Researcher: The target is a universal stress protein from Rhodobacterales, with this sequence: MTKTVLVAVDLAHREDQAALLKRAEQMADLDGATLAVVTVLPDFKMSMVSTFFSDQHTHDMAEETRKALHAFVLETLGHDDDVKHIVRMGNVYEEVLQTAKELGADLIVVGAHRPDLADYLMGPNAARVARHAKCSVLIAR

The starting minibinder is: MTIKELRKRIIELFREARKADFPRFLESLHEIKEALEELKRLKKEARDNGEEEEDEDEFTPEDFEEFREVPKYMKEIRKQ

This is the structural model for those sequences.
């Protein structure tokens, strides 16, 4: 039975993210599973611009994102004490998959679209998660 | 978009991000990441076509001098 549901949310482009989170909660509730919410920030350490992102700036950005994630969960679900809140830095699909592995997630919930793609296209992160995940994936439309 | 144009776009995105509140800062970071990936792709295409890189196509220390200062969103947090 499902014991942990992981949902990936995008705090930078928040349309449809409340519905996504509510769908993940519904899936977790079916089996009394733990809900974990992850959001992934870009990591610039291996880039031409890494000097902009000192360790302190990176830490402060991650901490502020964690506060925003808590606020988003509380606003959307009406509670957040029983939800795991996870901030990662890196490539979206890689960090979602790694987080799922570390948690032993039984279901990953991701949104289907980037805001800039036509409705019939699946975003590259959703497709990559579905291709490489070792557990069930729900791609929410 | 040329390599030179995309490099200038990336610098401008960083300048906009530095001045933004936190929601806009996050949005800008994703735009910057996508632009950097496109820049890498364009540079690879140029190399594959046998084109030489020009000095003007590279970032300089001066491009990032303004970013030694704390971003606006951090200044607002520390005031509160």
């Amino acid at each position: 039975m499902t014991k942990t549901v992981l949902v990936a949310v995008d705090l930078a482009h928040r349309e449809d993210q409340a519905a996504l989170l509510k769908r993940a909660e519904q899936m977790a509730d079916l089996d009394g599973a733990t809900l974990a919410v992850v959001t992934v920030l870009p990591d610039f350490k291996m880039s031409m611009v890494s000097t902009f992102f000192s360790d302190q700036h990176t830490h402060d950005m991650a901490e502020e994102t964690r506060k925003a994630l808590h606020a988003f969960v509380l606003e959307t679900l009406g509670h957040d004490d029983d939800v795991k809140h996870i901030v990662r830095m890196g490539n979206v699909y890689e960090e979602v998959l790694q987080t799922a592995k570390e948690l032993g997630a039984d279901l990953i919930v991701v949104g289907a679209h980037r805001p800039d793609l036509a409705d019939y296209l699946m975003g590259p992160n959703a497709a990559r998660v579905a291709r490489h995940a070792k557990c069930s994936v729900l791609i929410a439309r | 978009m040329t390599i030179k144009e995309l490099r200038k776009r990336i610098i401008e995105l960083f300048r906009e991000a530095r001045k933004a509140d936190f929601p806009r800062f996050l949005e800008s970071l994703h735009e910057i990441k996508e632009a950097l990936e496109e820049l890498k792709r364009l540079k690879k295409e140029a190399r594959d076509n046998g084109e030489e890189e020009e000095d003007e196509d590279e970032f300089t220390p001066e491009d990032f001098e303004e970013f030694r200062e704390v971003p606006k969103y951090m200044k607002e947090i520390r005031k509160q």

Modeller: Every structure and binding outcome here is predicted, and none is measured.

Researcher: The first trial edits the binder with F14I in helix 1 and F22R, E27N and K43F in helix 2. What happens?

Modeller: Computed binding goes down, and the variant has no reliable placement. In the starting design, F14 rests on the target's V49, F52 and F53, and F22 on its E64 and T65, while E27 and K43 only graze it. Losing those aromatic rings may be the cost, but the edits can't be separated. The starting design remains the parent sequence.

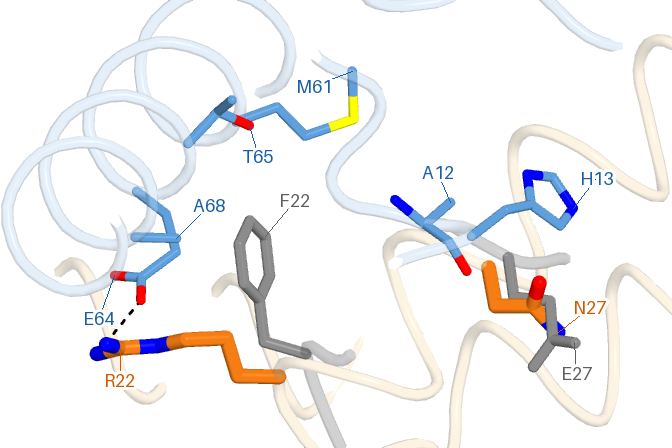
F22R and E27N near target A12, H13, E64 and T65, with old side chains gray, new ones orange and target residues blue. Only one of the repeated predictions is pictured each time, with dashes for its possible hydrogen bonds; some don't hold up in repeat predictions, and the text doesn't count them.

Researcher: What about P71G, in the binder's helix 3?

Modeller: Computed binding goes up. Proline packs against the target's H57, whereas glycine hydrogen bonds to it through the backbone. The pose shifts: binder F22 reaches target M61, F67 reaches V49, and H30 bonds to the backbone of V40, though L39 leaves M48. Removing the proline ring plausibly lets the helix settle closer. G71 joins the parent sequence.

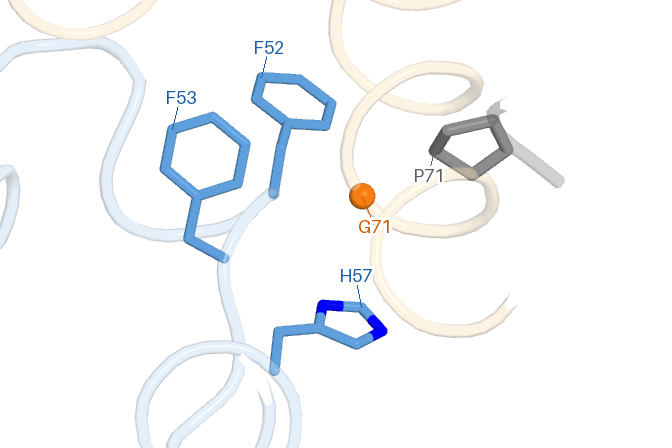
P71G with target F52, F53 and H57, the old binder laid onto the new pose.

Researcher: How do F22I, L29V and L39Y in helix 2 fare, together with G71A?

Modeller: They send computed binding down sharply, leaving no dependable pose. In the parent sequence, F22 spans the target's M61, E64, T65 and A68, L29 sits on its P42, F44 and M61, and L39 just brushes M48. Smaller side chains at 22 and 29 could leave gaps, and alanine might crowd target H57, but no single cause is established. None is kept.

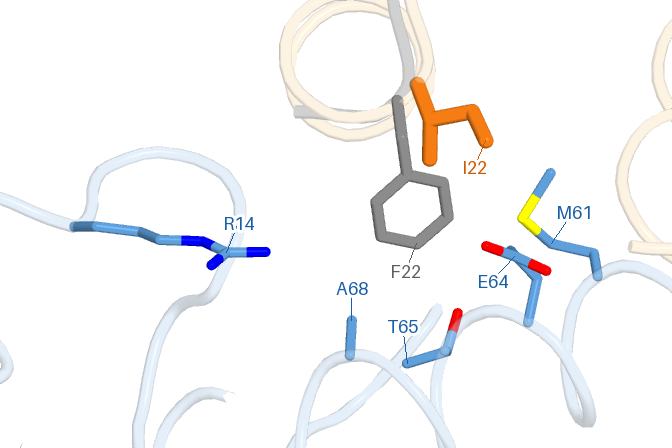
F22I with target M61, E64, T65 and A68, the variant laid onto the earlier pose.

Researcher: Suppose the binder takes F22Y, E27N, F59T in the loop and R68T in helix 3.

Modeller: Again computed binding goes far down, and the complex is uncertain. Besides altering F22, this set changes E27, which now hydrogen bonds to target H13, and F59 and R68, which lie against target M48 and F52. Threonine offers much less surface to those greasy partners, which may contribute. The set is dropped.

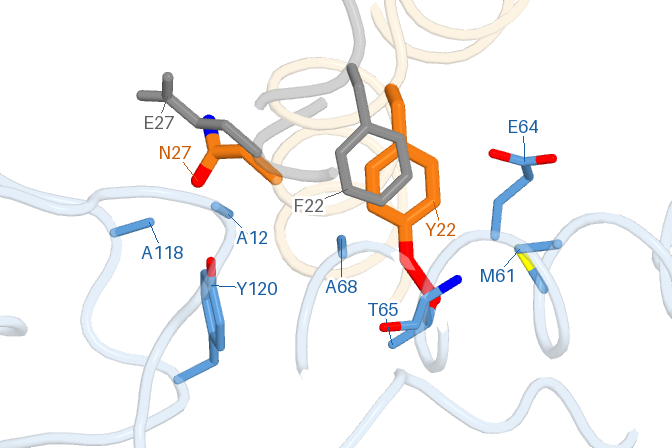
F22Y and E27N near target A12, M61, E64, T65 and A68.

Researcher: And F22I, P23V, L29Y and K33R, all in helix 2?

Modeller: The result is a large drop in computed binding, with no trustworthy pose. Binder P23 hardly meets the target, but F22 and L29 are well packed, and K33 lies along target P42, D43 and F44 while bonding to the D43 backbone. Bulkier residues at 29 and 33 may not fit that loop, though the F22 edit confounds this. The parent sequence stands.

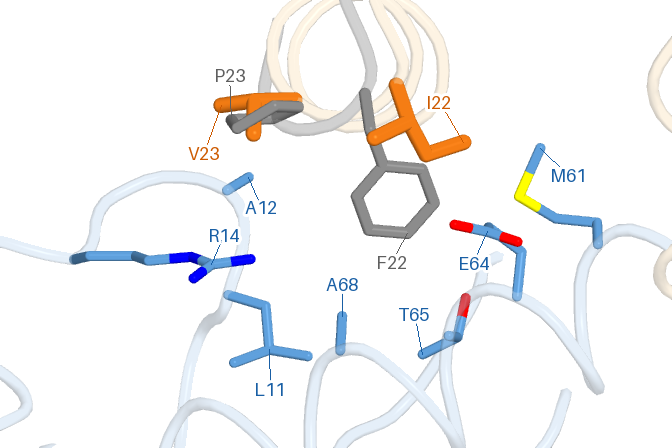
F22I and P23V near target L11, A12, M61 and T65, the variant laid onto the earlier pose.

Researcher: What does F64K do in the binder's helix 3?

Modeller: It takes computed binding up, and is carried forward. Lysine packs on the target's F52 as phenylalanine does, while binder L39 regains target M48 and M74 gains M61. Lysine's hydrocarbon stem can lie against a ring with its charge in water, so this site seems not to need an aromatic residue. The gain may come from the neighbouring adjustments.

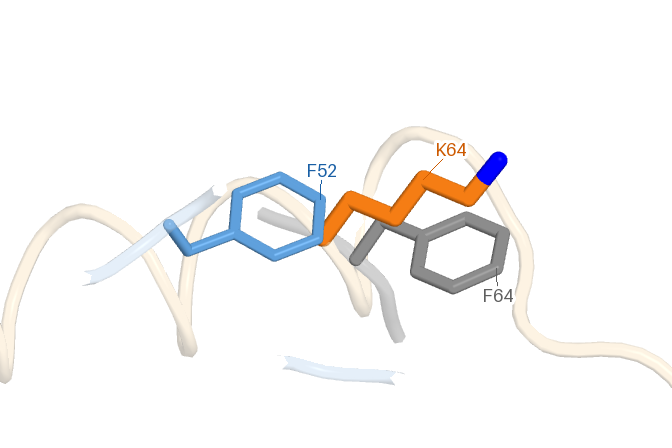
F64K beside target F52.

Researcher: Does the charge reversal K40E, in helix 2, matter?

Modeller: Computed binding stays about level. The lysine skims target M46, and the glutamate packs on M48 instead. Neither methionine offers a charged partner, which may explain the indifference. The parent sequence keeps K40.

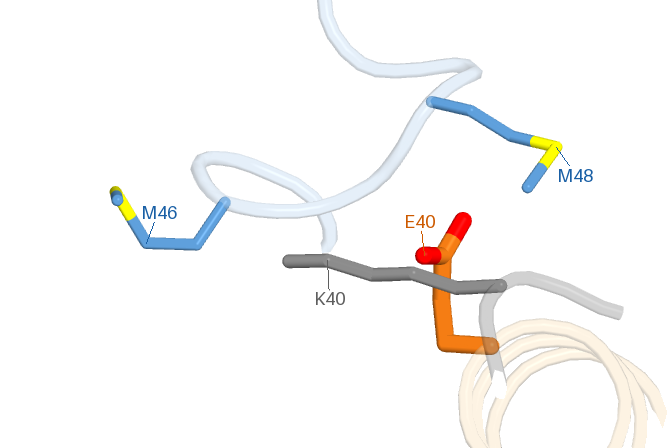
K40E with target M46 and M48.

Researcher: What about L29F alone, in the same helix?

Modeller: Down goes computed binding, by a wide margin, and no convincing pose remains. Leucine fits against the target's P42 and F44, where a rigid, larger ring probably lacks room. The valine and tyrosine variants also fare poorly, though both carry other edits. L29 stays.

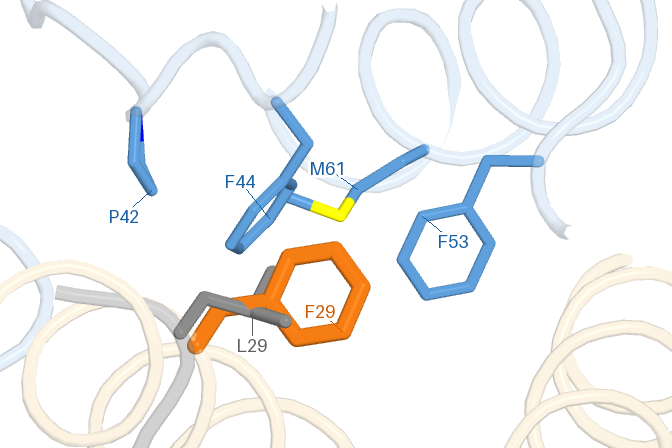
L29F among target P42, F44, F53 and M61.

Researcher: How does R78L, near the end of helix 3, come out?

Modeller: Computed binding goes down steeply. Arginine packs on target E64, and leucine touches D60 and M61 as well. Elsewhere, binder F22 loses target A68, and L26 trades L11 and A12 for L41. A purely greasy group probably suits the two acids poorly, and helix 2 seems to be disturbed too. The edit is discarded.

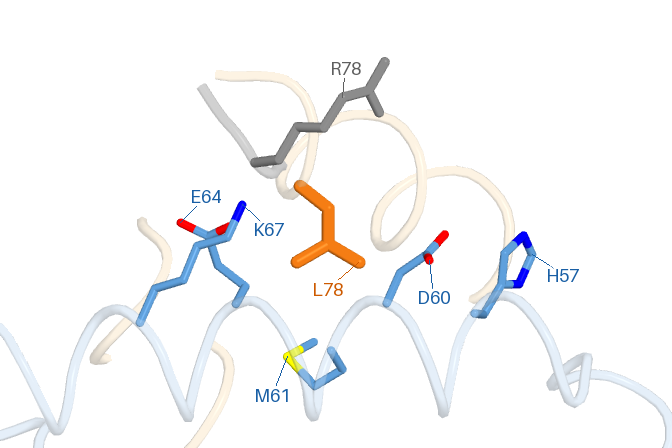
R78L near target D60, M61 and E64.

Researcher: This trial combines F22Y and L26P in helix 2 with K64F and K75L in helix 3.

Modeller: Computed binding goes a long way down, with the binder's placement unresolved. In the parent sequence, L26 covers target L11 and A12, and a proline there could distort the helix. But the set also alters the well-packed F22, undoes the favourable F64K and puts leucine at 75, near target D60, so the blame can't be assigned. Nothing carries over.

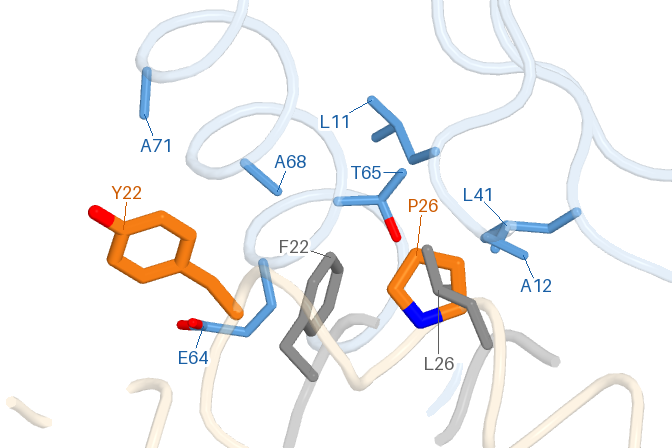
F22Y and L26P near target L11, A12, E64, T65 and A68.

Researcher: What if binder position 78 takes tryptophan, R78W?

Modeller: That brings computed binding down, though less than leucine does. The ring extends arginine's contact with target E64 to D60 and M61. Binder K75 gains target H57, but F25 loses M61. A large, mostly nonpolar group may intrude on helix 2's packing there. R78 remains for this round.

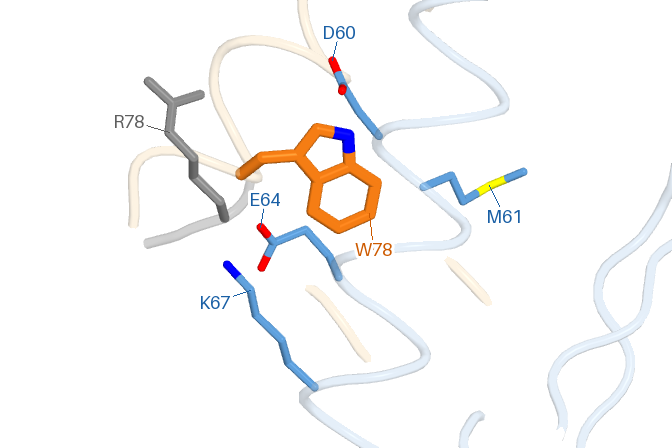
R78W near target D60, M61 and E64.

Researcher: And I32V, which removes one carbon in helix 2?

Modeller: Computed binding goes down heavily. Valine still touches the target's F44, as isoleucine does, but binder F14 loses target V49, F25 loses M61 and L26 loses L11. Those scattered losses suggest that isoleucine helps seat the whole binder. The parent sequence retains it.

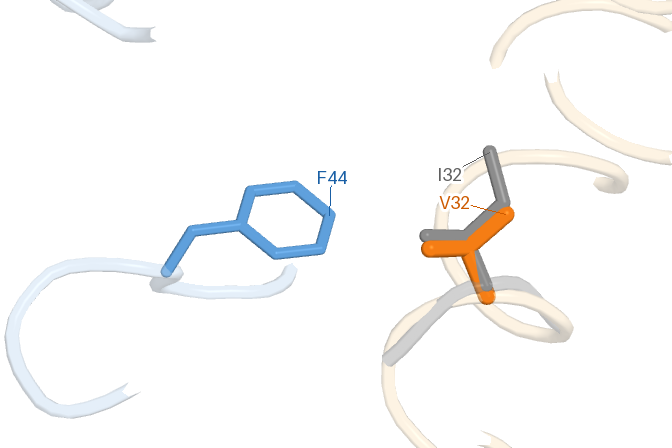
I32V against target F44.

Researcher: What comes of E27R, also in helix 2?

Modeller: There is little change in computed binding. Both side chains pack on target H13 and hydrogen bond to it, and arginine adds a bond to the A12 backbone without evident benefit. Histidine can donate or accept a hydrogen bond, which may be why either charge serves. E27 is kept.

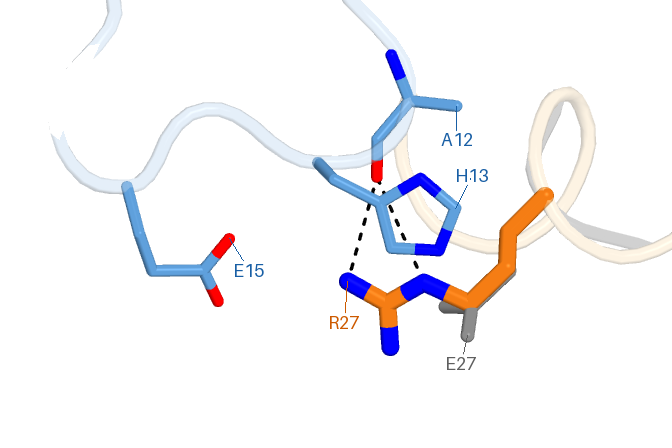
E27R with target A12, H13 and E15.

Researcher: How about R78H in helix 3?

Modeller: Up goes computed binding, and H78 enters the parent sequence. Where arginine only packs on target E64, histidine also hydrogen bonds to it and packs on D60, although binder K33 loses its packing on target D43. Unlike leucine and tryptophan, it stays off M61. A compact polar ring appears to suit this acidic patch.

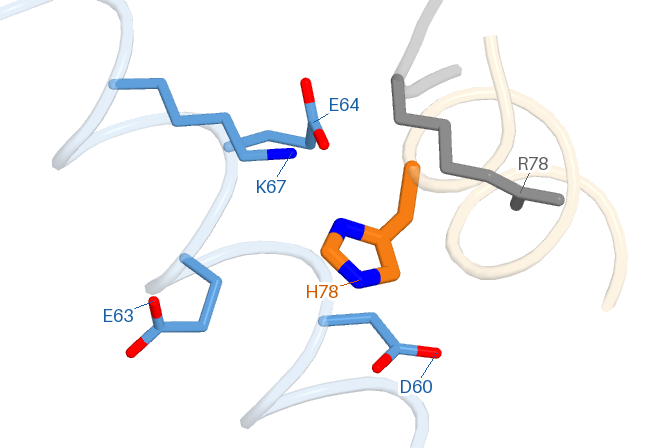
R78H near target D60, E63, E64 and K67.

Researcher: What is the effect of L26F, in helix 2?

Modeller: Computed binding goes down a great deal, and the pose becomes unreliable. Leucine nestles against the target's L11 and A12. As at binder position 29, the likely trouble is a ring too bulky for a space that leucine fills. L26 stays.

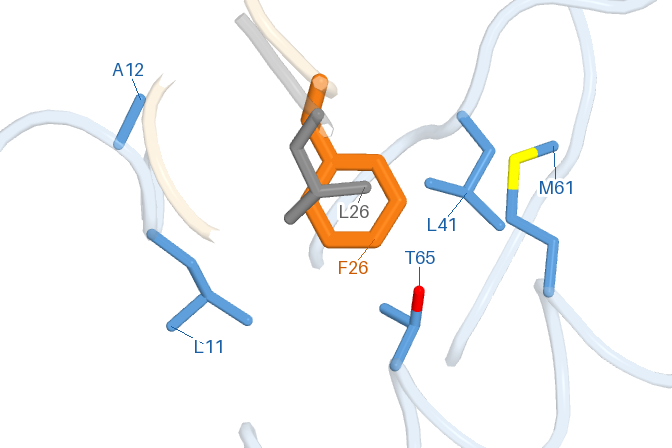
L26F among target L11, A12, L41, M61 and T65.

Researcher: And R7K, in the binder's helix 1?

Modeller: It leaves computed binding essentially unchanged. Neither residue makes a lasting contact with the target, and the positive charge is conserved. The edit isn't adopted.

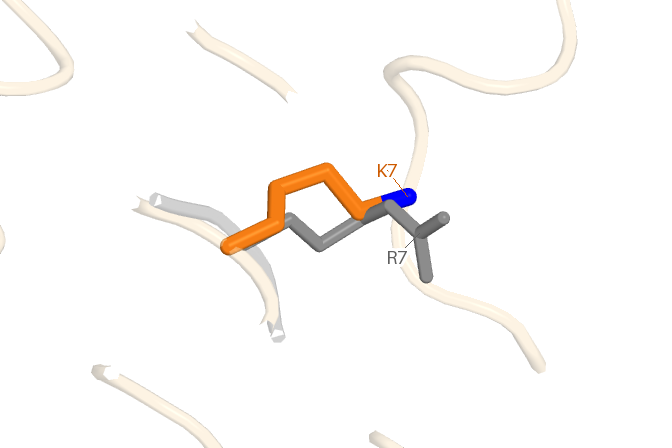
R7K, with no target residue close enough to be drawn.

Researcher: What about P23T and K40E in helix 2, with K72E and K75S in helix 3?

Modeller: Together they move computed binding up, and all are carried forward. T23 packs on target A12, which proline only grazes. S75 packs on target D60 and hydrogen bonds to it, where lysine makes only glancing contact. E40 and E72 remain peripheral. Binder L26 gains target M61, while F14 loses V49, and H78 loses both its D60 contact and its bond to E64. T23 and S75 are plausible contributors, but neither is tested alone, and K40E by itself is neutral in the earlier parent sequence.

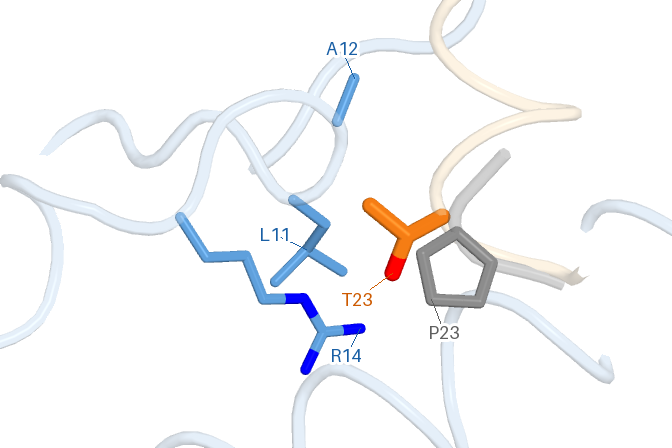
P23T with target L11, A12 and R14.

Researcher: Does R7K behave differently in this new parent sequence?

Modeller: No, computed binding holds roughly steady. Position 7 still has no stable target contact, and although binder F14 regains target V49, that brings no clear benefit. R7 remains.

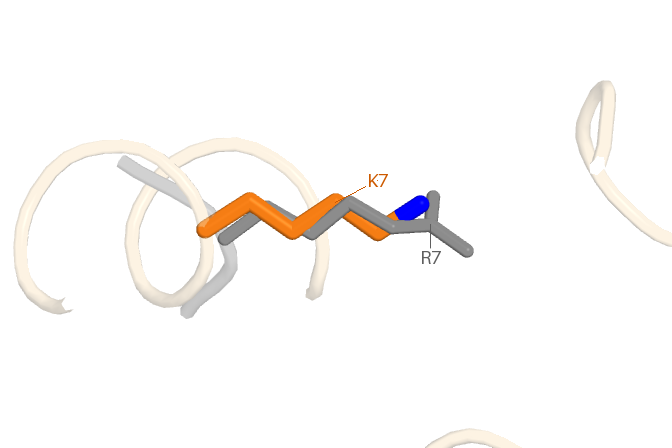
R7K in the updated binder, with no target residue near enough to show.

Researcher: What happens with S75E, in helix 3?

Modeller: Computed binding goes down. Serine hydrogen bonds to target D60, whereas glutamate packs on and bonds to H57, leaving its negative charge close to D60. Repulsion is a reasonable explanation. Binder L26 and L29 also lose target M61, and new contacts with V49 and M48 evidently don't compensate. S75 is retained.

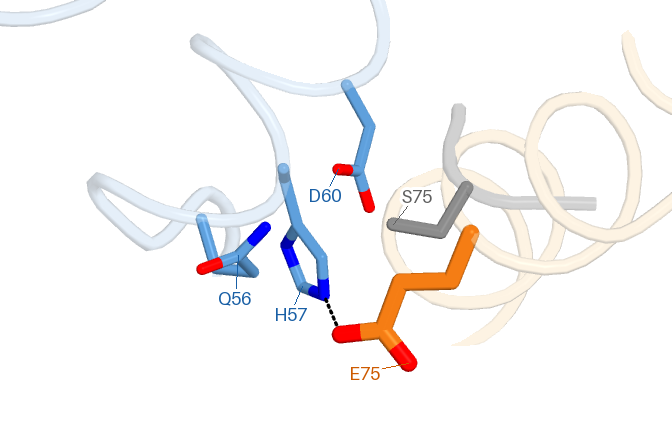
S75E near target Q56, H57 and D60.

Researcher: Which design is best overall?

Modeller: The parent sequence carrying P23T, K40E, F64K, P71G, K72E, K75S and R78H. Its computed binding is far above the starting design's, and its interface is confidently predicted. Its sequence is: MTIKELRKRIIELFREARKADFTRFLESLHEIKEALEELERLKKEARDNGEEEEDEDEFTPEDKEEFREVGEYMSEIHKQ

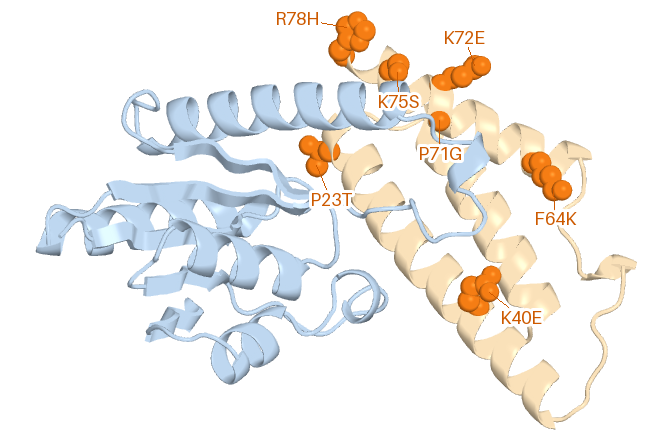
The final complex, target pale blue and binder pale orange, with side chains that differ from the start as orange spheres.

Researcher: So what does this target want from a binder?

Modeller: The predictions favor a closely fitted hydrophobic face on helix 2. That means leucine at 26 against the target's L11, A12 and M61, leucine at 29 against its P42, F44 and M61, and isoleucine at 32 against F44. Phenylalanine at 26 or 29, or valine at 32, greatly lowers predicted binding. F22, lying along target M61 to A68, also looks worth keeping, though it is only ever changed alongside other residues.

Binder F14, L36, F59, F67 and V70 cover the greasy patch formed by target M48, V49, F52 and F53, and K33 bonds to the D43 backbone, but their individual worth is untested. At binder position 64, beside target F52, lysine is preferred to phenylalanine.

Where helix 3 meets target H57, D60 and E64, the predictions favor small or polar residues: glycine at 71, serine at 75 and histidine at 78, with M74 packing alongside. They disfavor glutamate at 75, and leucine or tryptophan at 78. Binder positions 7, 27 and 40 tolerate the single swaps tried. Throughout, fit and matching chemistry appear to matter more than simply touching more of the target.